Designing a minibinder for a cyanobacterial helix-turn-helix protein

How does a small protein grip a surface that is greasy in one place and charged in the next? That is the problem posed by this helix-turn-helix domain protein from Cyanobacteriota. Its helices display leucine, valine, methionine and aromatic side chains, bordered by acids, bases and loops with exposed backbone. A binder has to cover the hydrocarbon without stranding polar groups away from water.

The target sequence is MSKTFGKRIREARQYKGFSQRDLAALVKVDYTYLSKLENDRAEYPPKEEIIQSLAHHLDLDAYELRDLAGRIAPEDAKVVQELVKTYPKQMPVLFRQMRDNPELAQKFIREATQAESEEE

The starting binder, 93 residues in four helices, is QNAFEKFLMAGVESMSRRNLRKFAKALLSLLKFVAKSEEEEVDEEEEKELIEIIKELLKDLLEEAQEQGDPELKFFAKVFGGMMINVVRRKRQ

Co-folded model of the target and the binder:
Amino acid sequence: MSKTFGKRIREARQYKGFSQRDLAALVKVDYTYLSKLENDRAEYPPKEEIIQSLAHHLDLDAYELRDLAGRIAPEDAKVVQELVKTYPKQMPVLFRQMRDNPELAQKFIREATQAESEEE
Amino acid sequence: QNAFEKFLMAGVESMSRRNLRKFAKALLSLLKFVAKSEEEEVDEEEEKELIEIIKELLKDLLEEAQEQGDPELKFFAKVFGGMMINVVRRKRQ
Repeated sequence: MSKTFGKRIREARQYKGFSQRDLAALVKVDYTYLSKLENDRAEYPPKEEIIQSLAHHLDLDAYELRDLAGRIAPEDAKVVQELVKTYPKQMPVLFRQMRDNPELAQKFIREATQAESEEE
Repeated sequence: QNAFEKFLMAGVESMSRRNLRKFAKALLSLLKFVAKSEEEEVDEEEEKELIEIIKELLKDLLEEAQEQGDPELKFFAKVFGGMMINVVRRKRQ
């Protein structure tokens, strides 16, 4: 009985007779990503769509896979919903920045993903 | 019906639990910054610290999107991260 997400999907894949390439194609993921998942080397859980697709093609319980992978639960998303509710006057400020200044946002994102400026 | 709220929640649902926690903290810090800046001038150090928090969050979200091959999370990180930074910079004026 598998105790990790990776071991669970590997065992189910092998039972079904799928190669890793077969399963990657069925789930529509890169072969190397599936290998990372099966070997418990992924830093982050797979997307919900991938979990549901794995559960479907491997005849596994999606709730069990979600729990093993460490996906967020619905209550985790409520934290953000509560922030929106708590700051009703401030949230529109964020929305207006997207609407009003898309070019500046893109410029700053580029700088934020690069090395820090040497002048600091 | 708010398209902005749908965009926000779609991004949240794409995140790992760890990055969602970081995102919620960054968003809370930003909302408090905006509220404070309406009452008094915010100093340069507070602005700089918040921008660094947002930059680190953006880096982490992009790493997740890269590992997952998730273009929707990548788009969210770039757009929402940029909005957050824009808000900080504009509140100085």

All structures and outcomes here are computed, and none has been checked by experiment. Each step mutates the current lead, meaning the best design so far, and is compared with it.

Do M9R, L58V and R89Q together give the binder better predicted affinity than it has at the start? No, far poorer. The binder's M9, in the first helix, lies against the target's A77, V80 and Q81, while L58 and R89 have no steady partner there. The variant cannot be placed reliably. Putting a charge on a largely nonpolar patch is a plausible cause, but the other mutations could disturb the binder's own fold, so the blame stays shared.

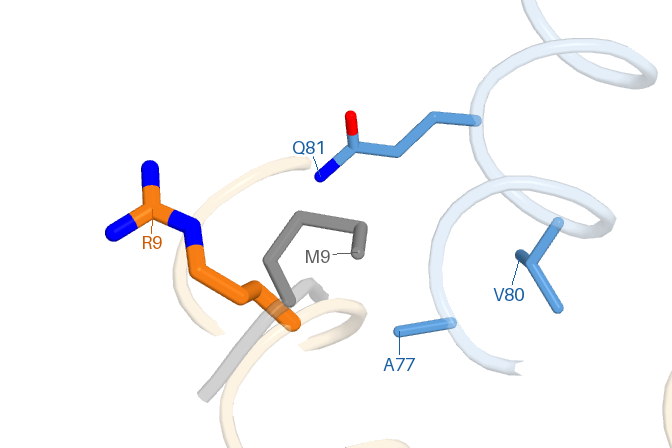
M9R beside the target's A77, V80 and Q81, with the old side chain gray, the new one orange and target residues blue. The close-ups each come from a single predicted structure, whose polar contacts are dashed; the description keeps to bonds found in a majority of the models.

Does E64L leave predicted binding better or worse? Much worse. The binder's E64, in the third helix, rests against Y44 in a target loop, and with leucine the model finds no convincing complex. Leucine might seem a natural partner for an aromatic ring, but perhaps this position needs an unbranched side chain with a polar tip.

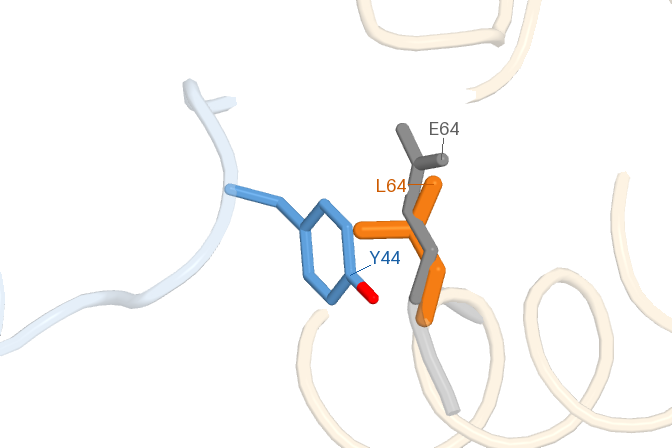
E64L near the target's Y44, with the variant laid onto the earlier design's pose.

Is E67Q tolerated without loss of predicted affinity? No, affinity is lost. E67, also in the third helix, forms a salt bridge with the target's K36, nestles against A42, E43 and Y44, and hydrogen bonds to the backbone of the latter two. The variant's placement is uncertain. Glutamine keeps the shape and drops the charge, which suggests that the carboxylate itself matters.

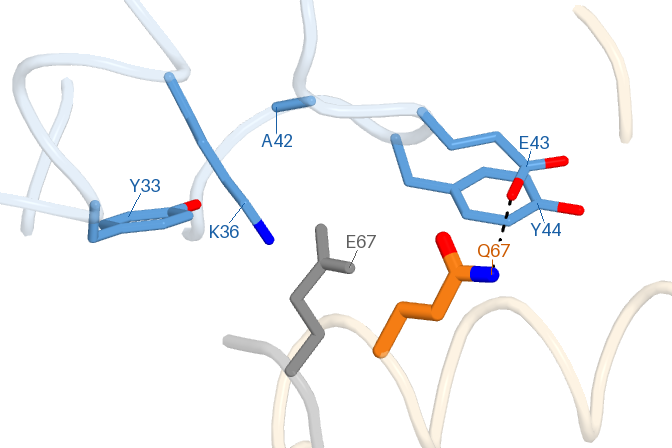
E67Q with the target's Y33, K36, A42, E43 and Y44.

Does S16E strengthen the binder's modelled hold on the target? No, it becomes far weaker. S16 sits in the loop between the first two binder helices, touching the target's P45. No trustworthy pose emerges with glutamate, which may be too large for the spot or be repelled by the target's nearby E43.

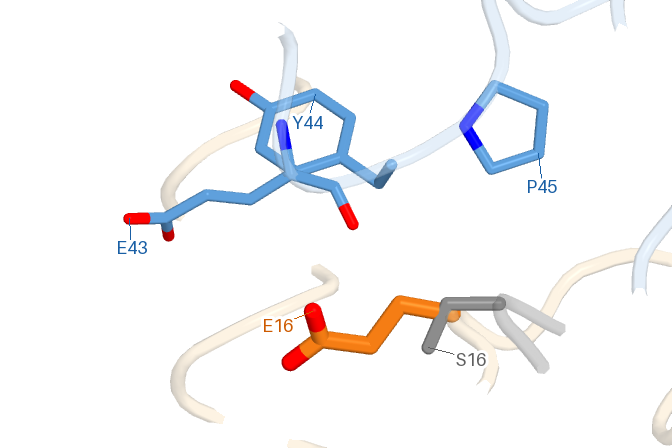
S16E next to the target's E43, Y44 and P45.

Does L20V give better predicted affinity than the current lead has? Yes, it does. In the second helix, valine touches the same target residues as leucine, I72 and D76. The changes come elsewhere: the salt bridge to D76 passes from the binder's R17 to R21, its E5 meets V84, and its K78 meets F108. The shorter side chain may let the binder seat itself more comfortably. L20V is carried forward.

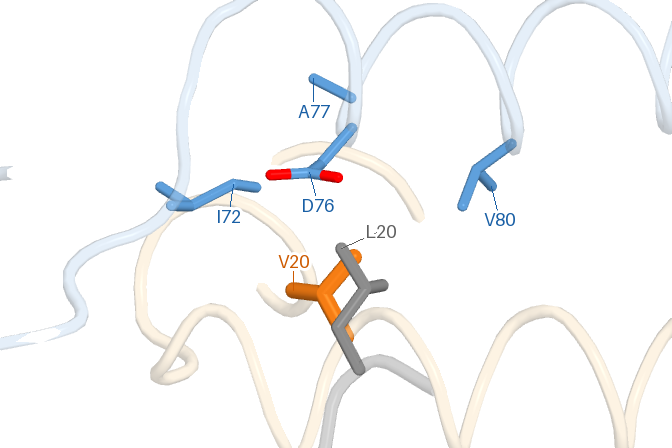
L20V among the target's I72, D76, A77 and V80.

Do V12I and L28I leave predicted binding better or worse? Worse by a wide margin. The binder's V12 lies on the target's V80, and its L28 on L83 and Y87. The double mutant has no dependable pose. One mutation adds a carbon and the other moves a branch, so these hydrophobic contacts may be sensitive to shape, though either could be responsible.

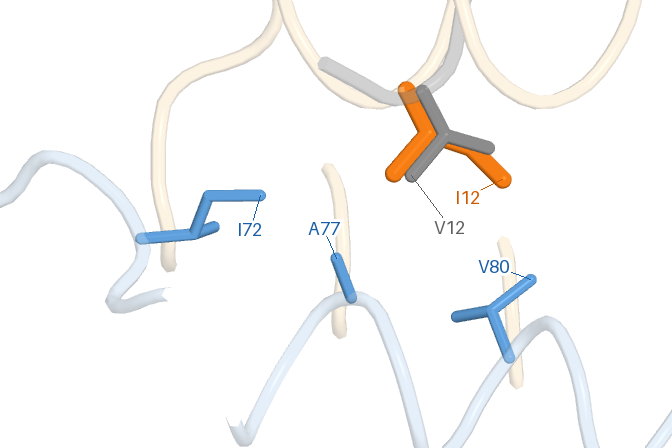
V12I near the target's I72, A77 and V80.

Is N19M tolerated, as far as predicted affinity goes? No, the loss is large. N19, early in the second helix, only grazes the target's Y44, yet the methionine variant fails to settle convincingly on the target. So faint a contact does not explain the result.

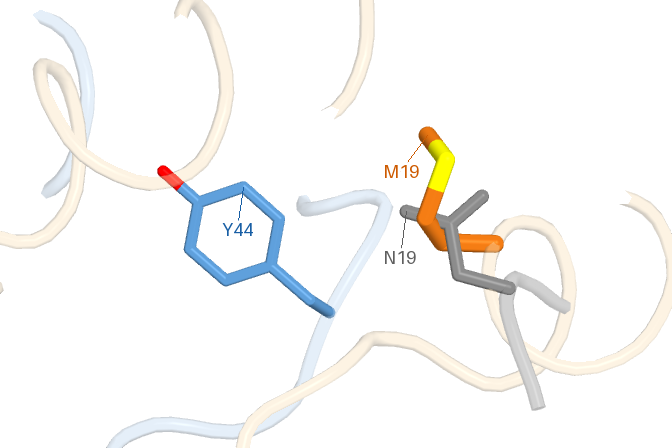
N19M beside the target's Y44.

Does E63R strengthen the computed grip? No, it stays roughly where it was. E63, in the third helix, leans on the target's Y44. Arginine keeps that contact and adds a hydrogen bond to Y44 and a salt bridge with E43. However, the binder's E67 now sits close to the like charge of E43, which may cancel the benefit. The lead keeps E63.

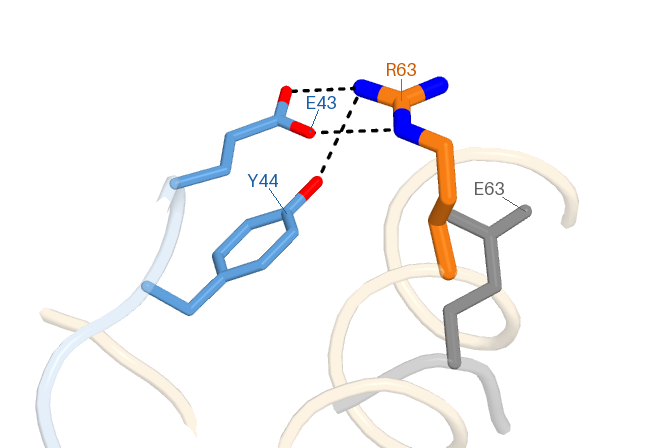
E63R with the target's E43 and Y44.

Does E64L, now tried alongside V20, give better predicted affinity than the current lead? No, far poorer. Glutamate's contact with the target's Y44 again gives way to a complex that cannot be modelled with confidence. Seeing this in two backgrounds supports the idea that leucine itself is a poor fit here.

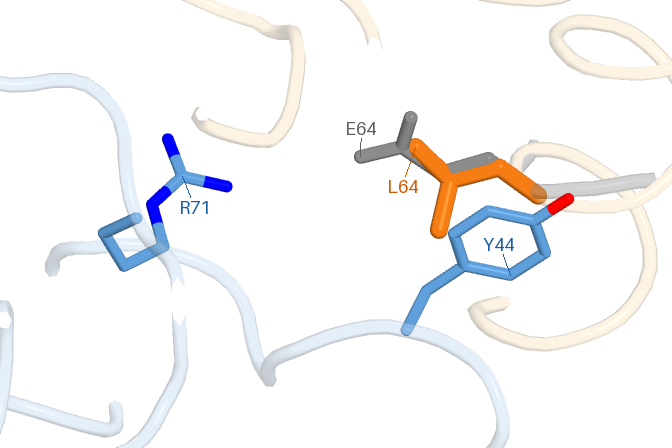
E64L near the target's Y44 and R71, with the variant laid onto the earlier design's pose.

Does F4G leave predicted binding better or worse? Better. F4, near the start of the first helix, presses against the target's M91, L94, F95 and M98, whereas glycine merely brushes F95 and M98. The binder's E5, K32 and V34 also lose contact with V84, Y87 and V93, respectively. The contacts do not account for the gain, although the ring may have been crowding this corner. F4G joins the lead.

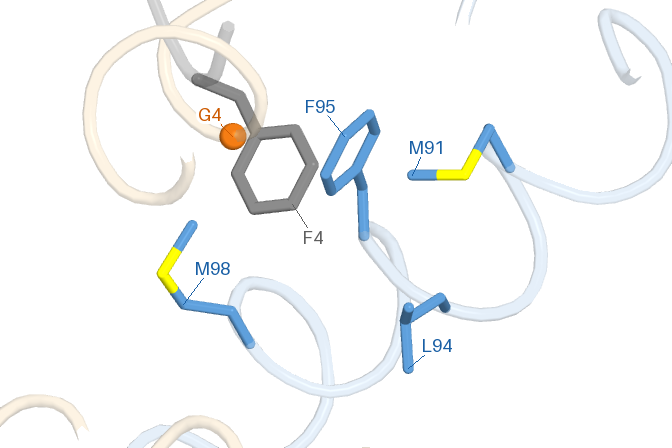
F4G with the target's M91, L94, F95 and M98.

Are N2S, V34L and Q68T tolerated together? Yes, with predicted affinity about unchanged. Binder position 2 skims the target's F95 either way, and position 34 stays on Q90. Q68 hydrogen bonds to the backbone of P45 and touches K47, while the shorter threonine has only glancing contact with that region. Elsewhere, the binder's F75 gains A112 and its F7 loses M98. The hydrogen bond looks dispensable, unless another change compensates. The lead stays as it is.

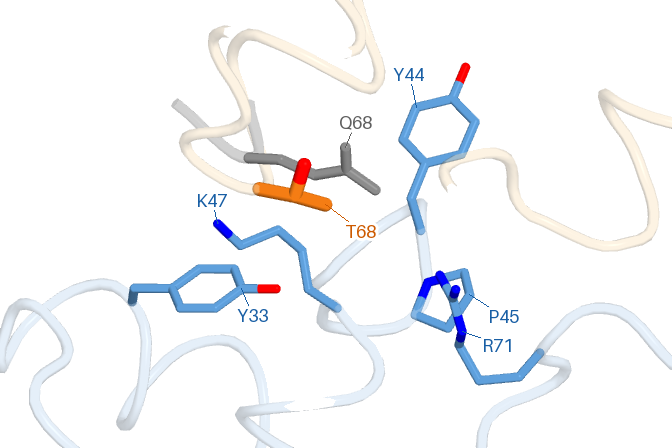
Q68T near the target's Y33, Y44, P45, K47 and R71.

Do V79F and M83Q strengthen the modelled hold? No, it weakens. Both lie in the fourth helix. Position 79 trades the target's A105 for M98 and F108. M83 covers L94, Q97 and M98, but glutamine keeps only Q97, to which it hydrogen bonds. The binder's F80 gains F95, its V87 loses Q97, and its R90 approaches the like-charged R96. Added bulk, a polar group by a greasy patch, or that repulsion could each contribute.

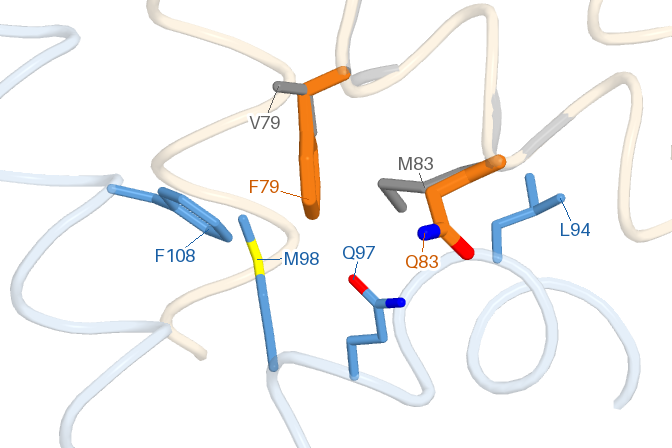
M83Q and V79F with the target's L94, Q97, M98 and F108, the old binder laid onto the new pose.

Do L27T and N86Q improve on the current lead's predicted affinity? No, they fall far short. The binder's L27, in the second helix, meets the target's L83, while N86 lies only lightly against Q97 and L104. No reliable pose remains. Replacing a leucine-to-leucine contact with a small polar residue seems the likelier cause, but it is not tested alone.

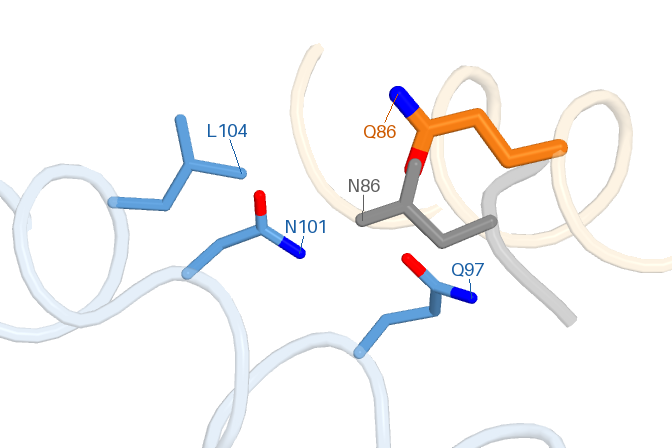
N86Q near the target's Q97, N101 and L104.

Does M83A leave predicted binding better or worse? Neither; it looks about equal. Alanine still touches the target's Q97 and M98 but no longer reaches L94. The binder's M84 now meets L94 and its F80 meets M98, so neighbors appear to make up for the missing bulk. The lead keeps its methionine.

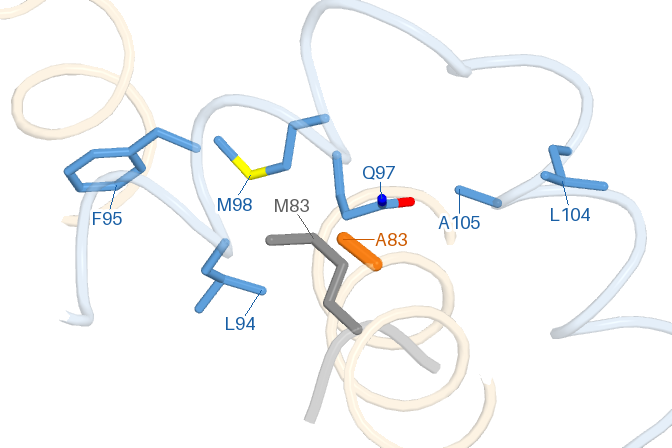
M83A among the target's L94, F95, Q97, M98, L104 and A105.

Is V20L tolerated without loss of predicted affinity? No, affinity drops. Leucine again touches the target's I72 and D76. The binder's V12 gains A77 and its R18 bonds to the backbone of E43, but the salt bridge from R21 to D76 disappears. This reversal agrees with the earlier step and suggests that the smaller side chain fits better.

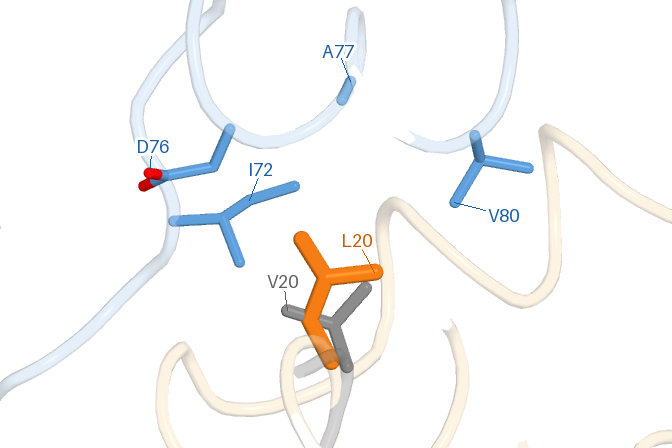
V20L among the target's I72, D76, A77 and V80.

Do G4E and E13M strengthen the computed grip? Yes, they do. Where glycine hardly reaches the target, E4 lies along F95, M98, R99 and F108 and forms a salt bridge with R99. M13 keeps the backbone hydrogen bond that E13 makes to R71 and adds a hydrophobic contact with I72. The binder's R18 also bonds to the backbone of E43. Both new side chains suit their neighbors, so neither can claim sole credit, and both are carried forward.

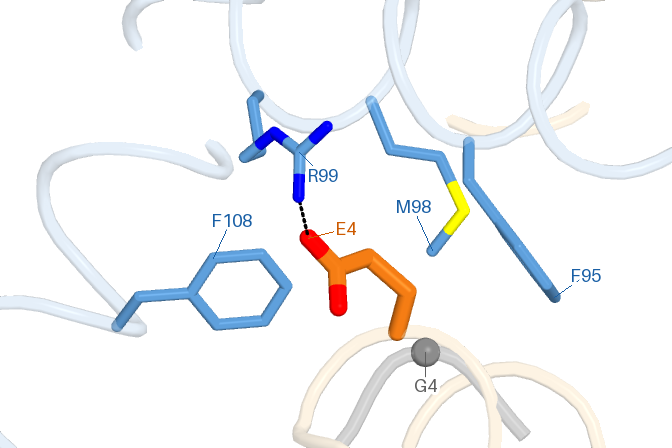
G4E with the target's F95, M98, R99 and F108.

Do R18K, Q68T and M83A give better predicted affinity than the current lead has? Yes, better. K18, in the second helix, preserves arginine's salt bridge and backbone hydrogen bond with the target's E43 and adds contact with Y44. T68 gives up the bond to P45, and A83 lets go of L94. Those two mutations have appeared in neutral steps, which hints at lysine, but the combination may be what counts. All three enter the lead.

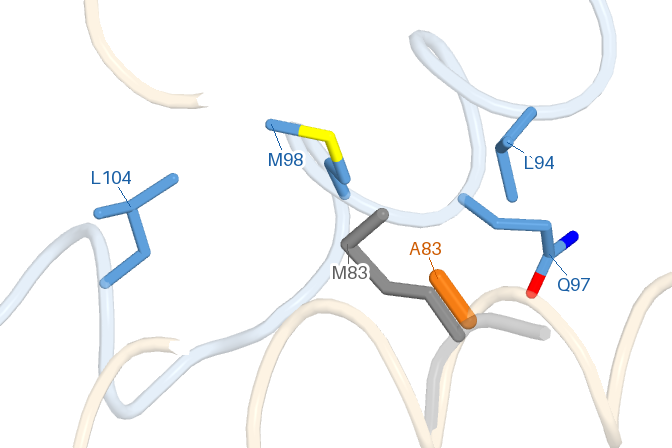
M83A near the target's L94, Q97, M98 and L104.

Does E4R leave predicted binding better or worse? Worse. Arginine still touches the target's F95 and R99 and hydrogen bonds to the backbone of F95, but it loses M98, and the salt bridge with R99 becomes a meeting of positive charges. Other contacts shift, with the binder's R17 leaving D67 for D76. The charge reversal is the simplest explanation, so E4 stays.

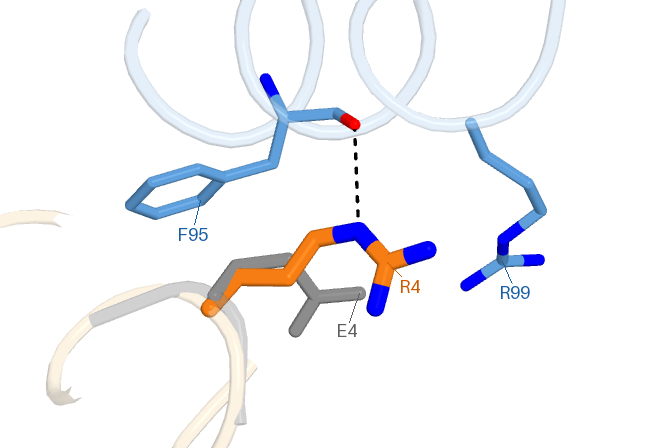
E4R beside the target's F95 and R99, the old binder laid onto the new pose.

Are L31F, E64Q and F80Y tolerated together? Yes, predicted affinity is about the same. F31 adds the target's L83 to leucine's partners Y87, Q90 and M91, and Y80 adds M91 to L94 and M98. Q64 stays on Y44, suggesting that shape or polarity matters more there than charge. The binder's R17 and A24 also gain contacts, but its E4 and F7 slip away from M98, perhaps offsetting the gains. These mutations are not kept.

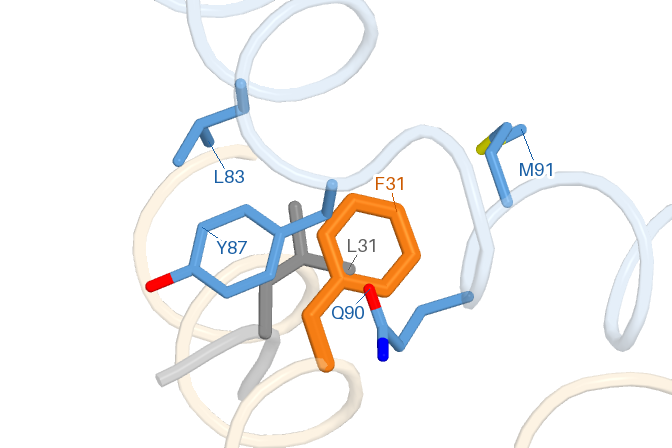
L31F with the target's L83, Y87, Q90 and M91.

The best design overall therefore differs from the start by F4E, E13M, R18K, L20V, Q68T and M83A. It is predicted to bind far better, with a confidently modelled interface.

Its sequence is QNAEEKFLMAGVMSMSRKNVRKFAKALLSLLKFVAKSEEEEVDEEEEKELIEIIKELLKDLLEEAQETGDPELKFFAKVFGGAMINVVRRKRQ

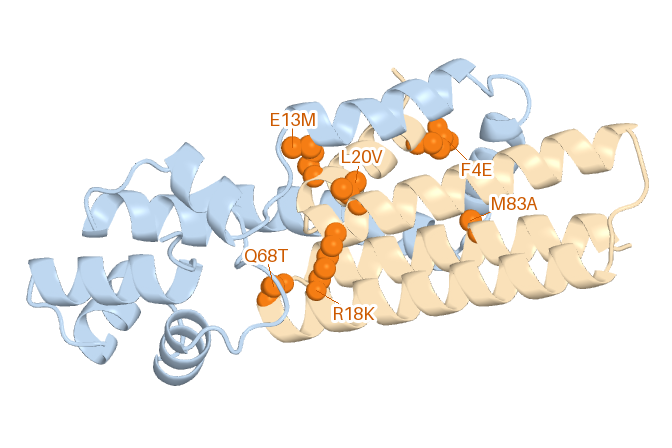
The whole final complex, with the target pale blue, the binder pale orange and side chains that differ from the start as orange spheres.

So what does this target want from a binder? The predictions favor a closely fitted hydrophobic face. Binder residues L8, M9, V12, F23, L27, L28 and L31 cover the target's surface from A77 to M91, while F7, L30, F80, M84 and V87 gather around L94 and M98. Near I72 they favor valine over leucine at position 20, with methionine at 13 a promising companion. Alanine suffices at 83, and position 4 fares better even with no side chain than with phenylalanine.

Around that face, the predictions favor matched charges: glutamate at binder position 4 for the target's R99, a basic residue at 18 for E43, arginine at 17 for D67, and glutamate at 67 for K36 and the adjoining loop backbone. Position 64 appears to want an unbranched polar side chain against Y44, and positions 16 and 19 are best left as serine and asparagine.

They argue against arginine at 4, glutamate at 16, methionine at 19, leucine at 64 and a neutralized 67. Less certainly, since those mutations come in groups, they discourage polar or reshaped side chains at 9, 12, 27 and 28. On this target, fit and charge pairing appear to count for more than simply adding contacts.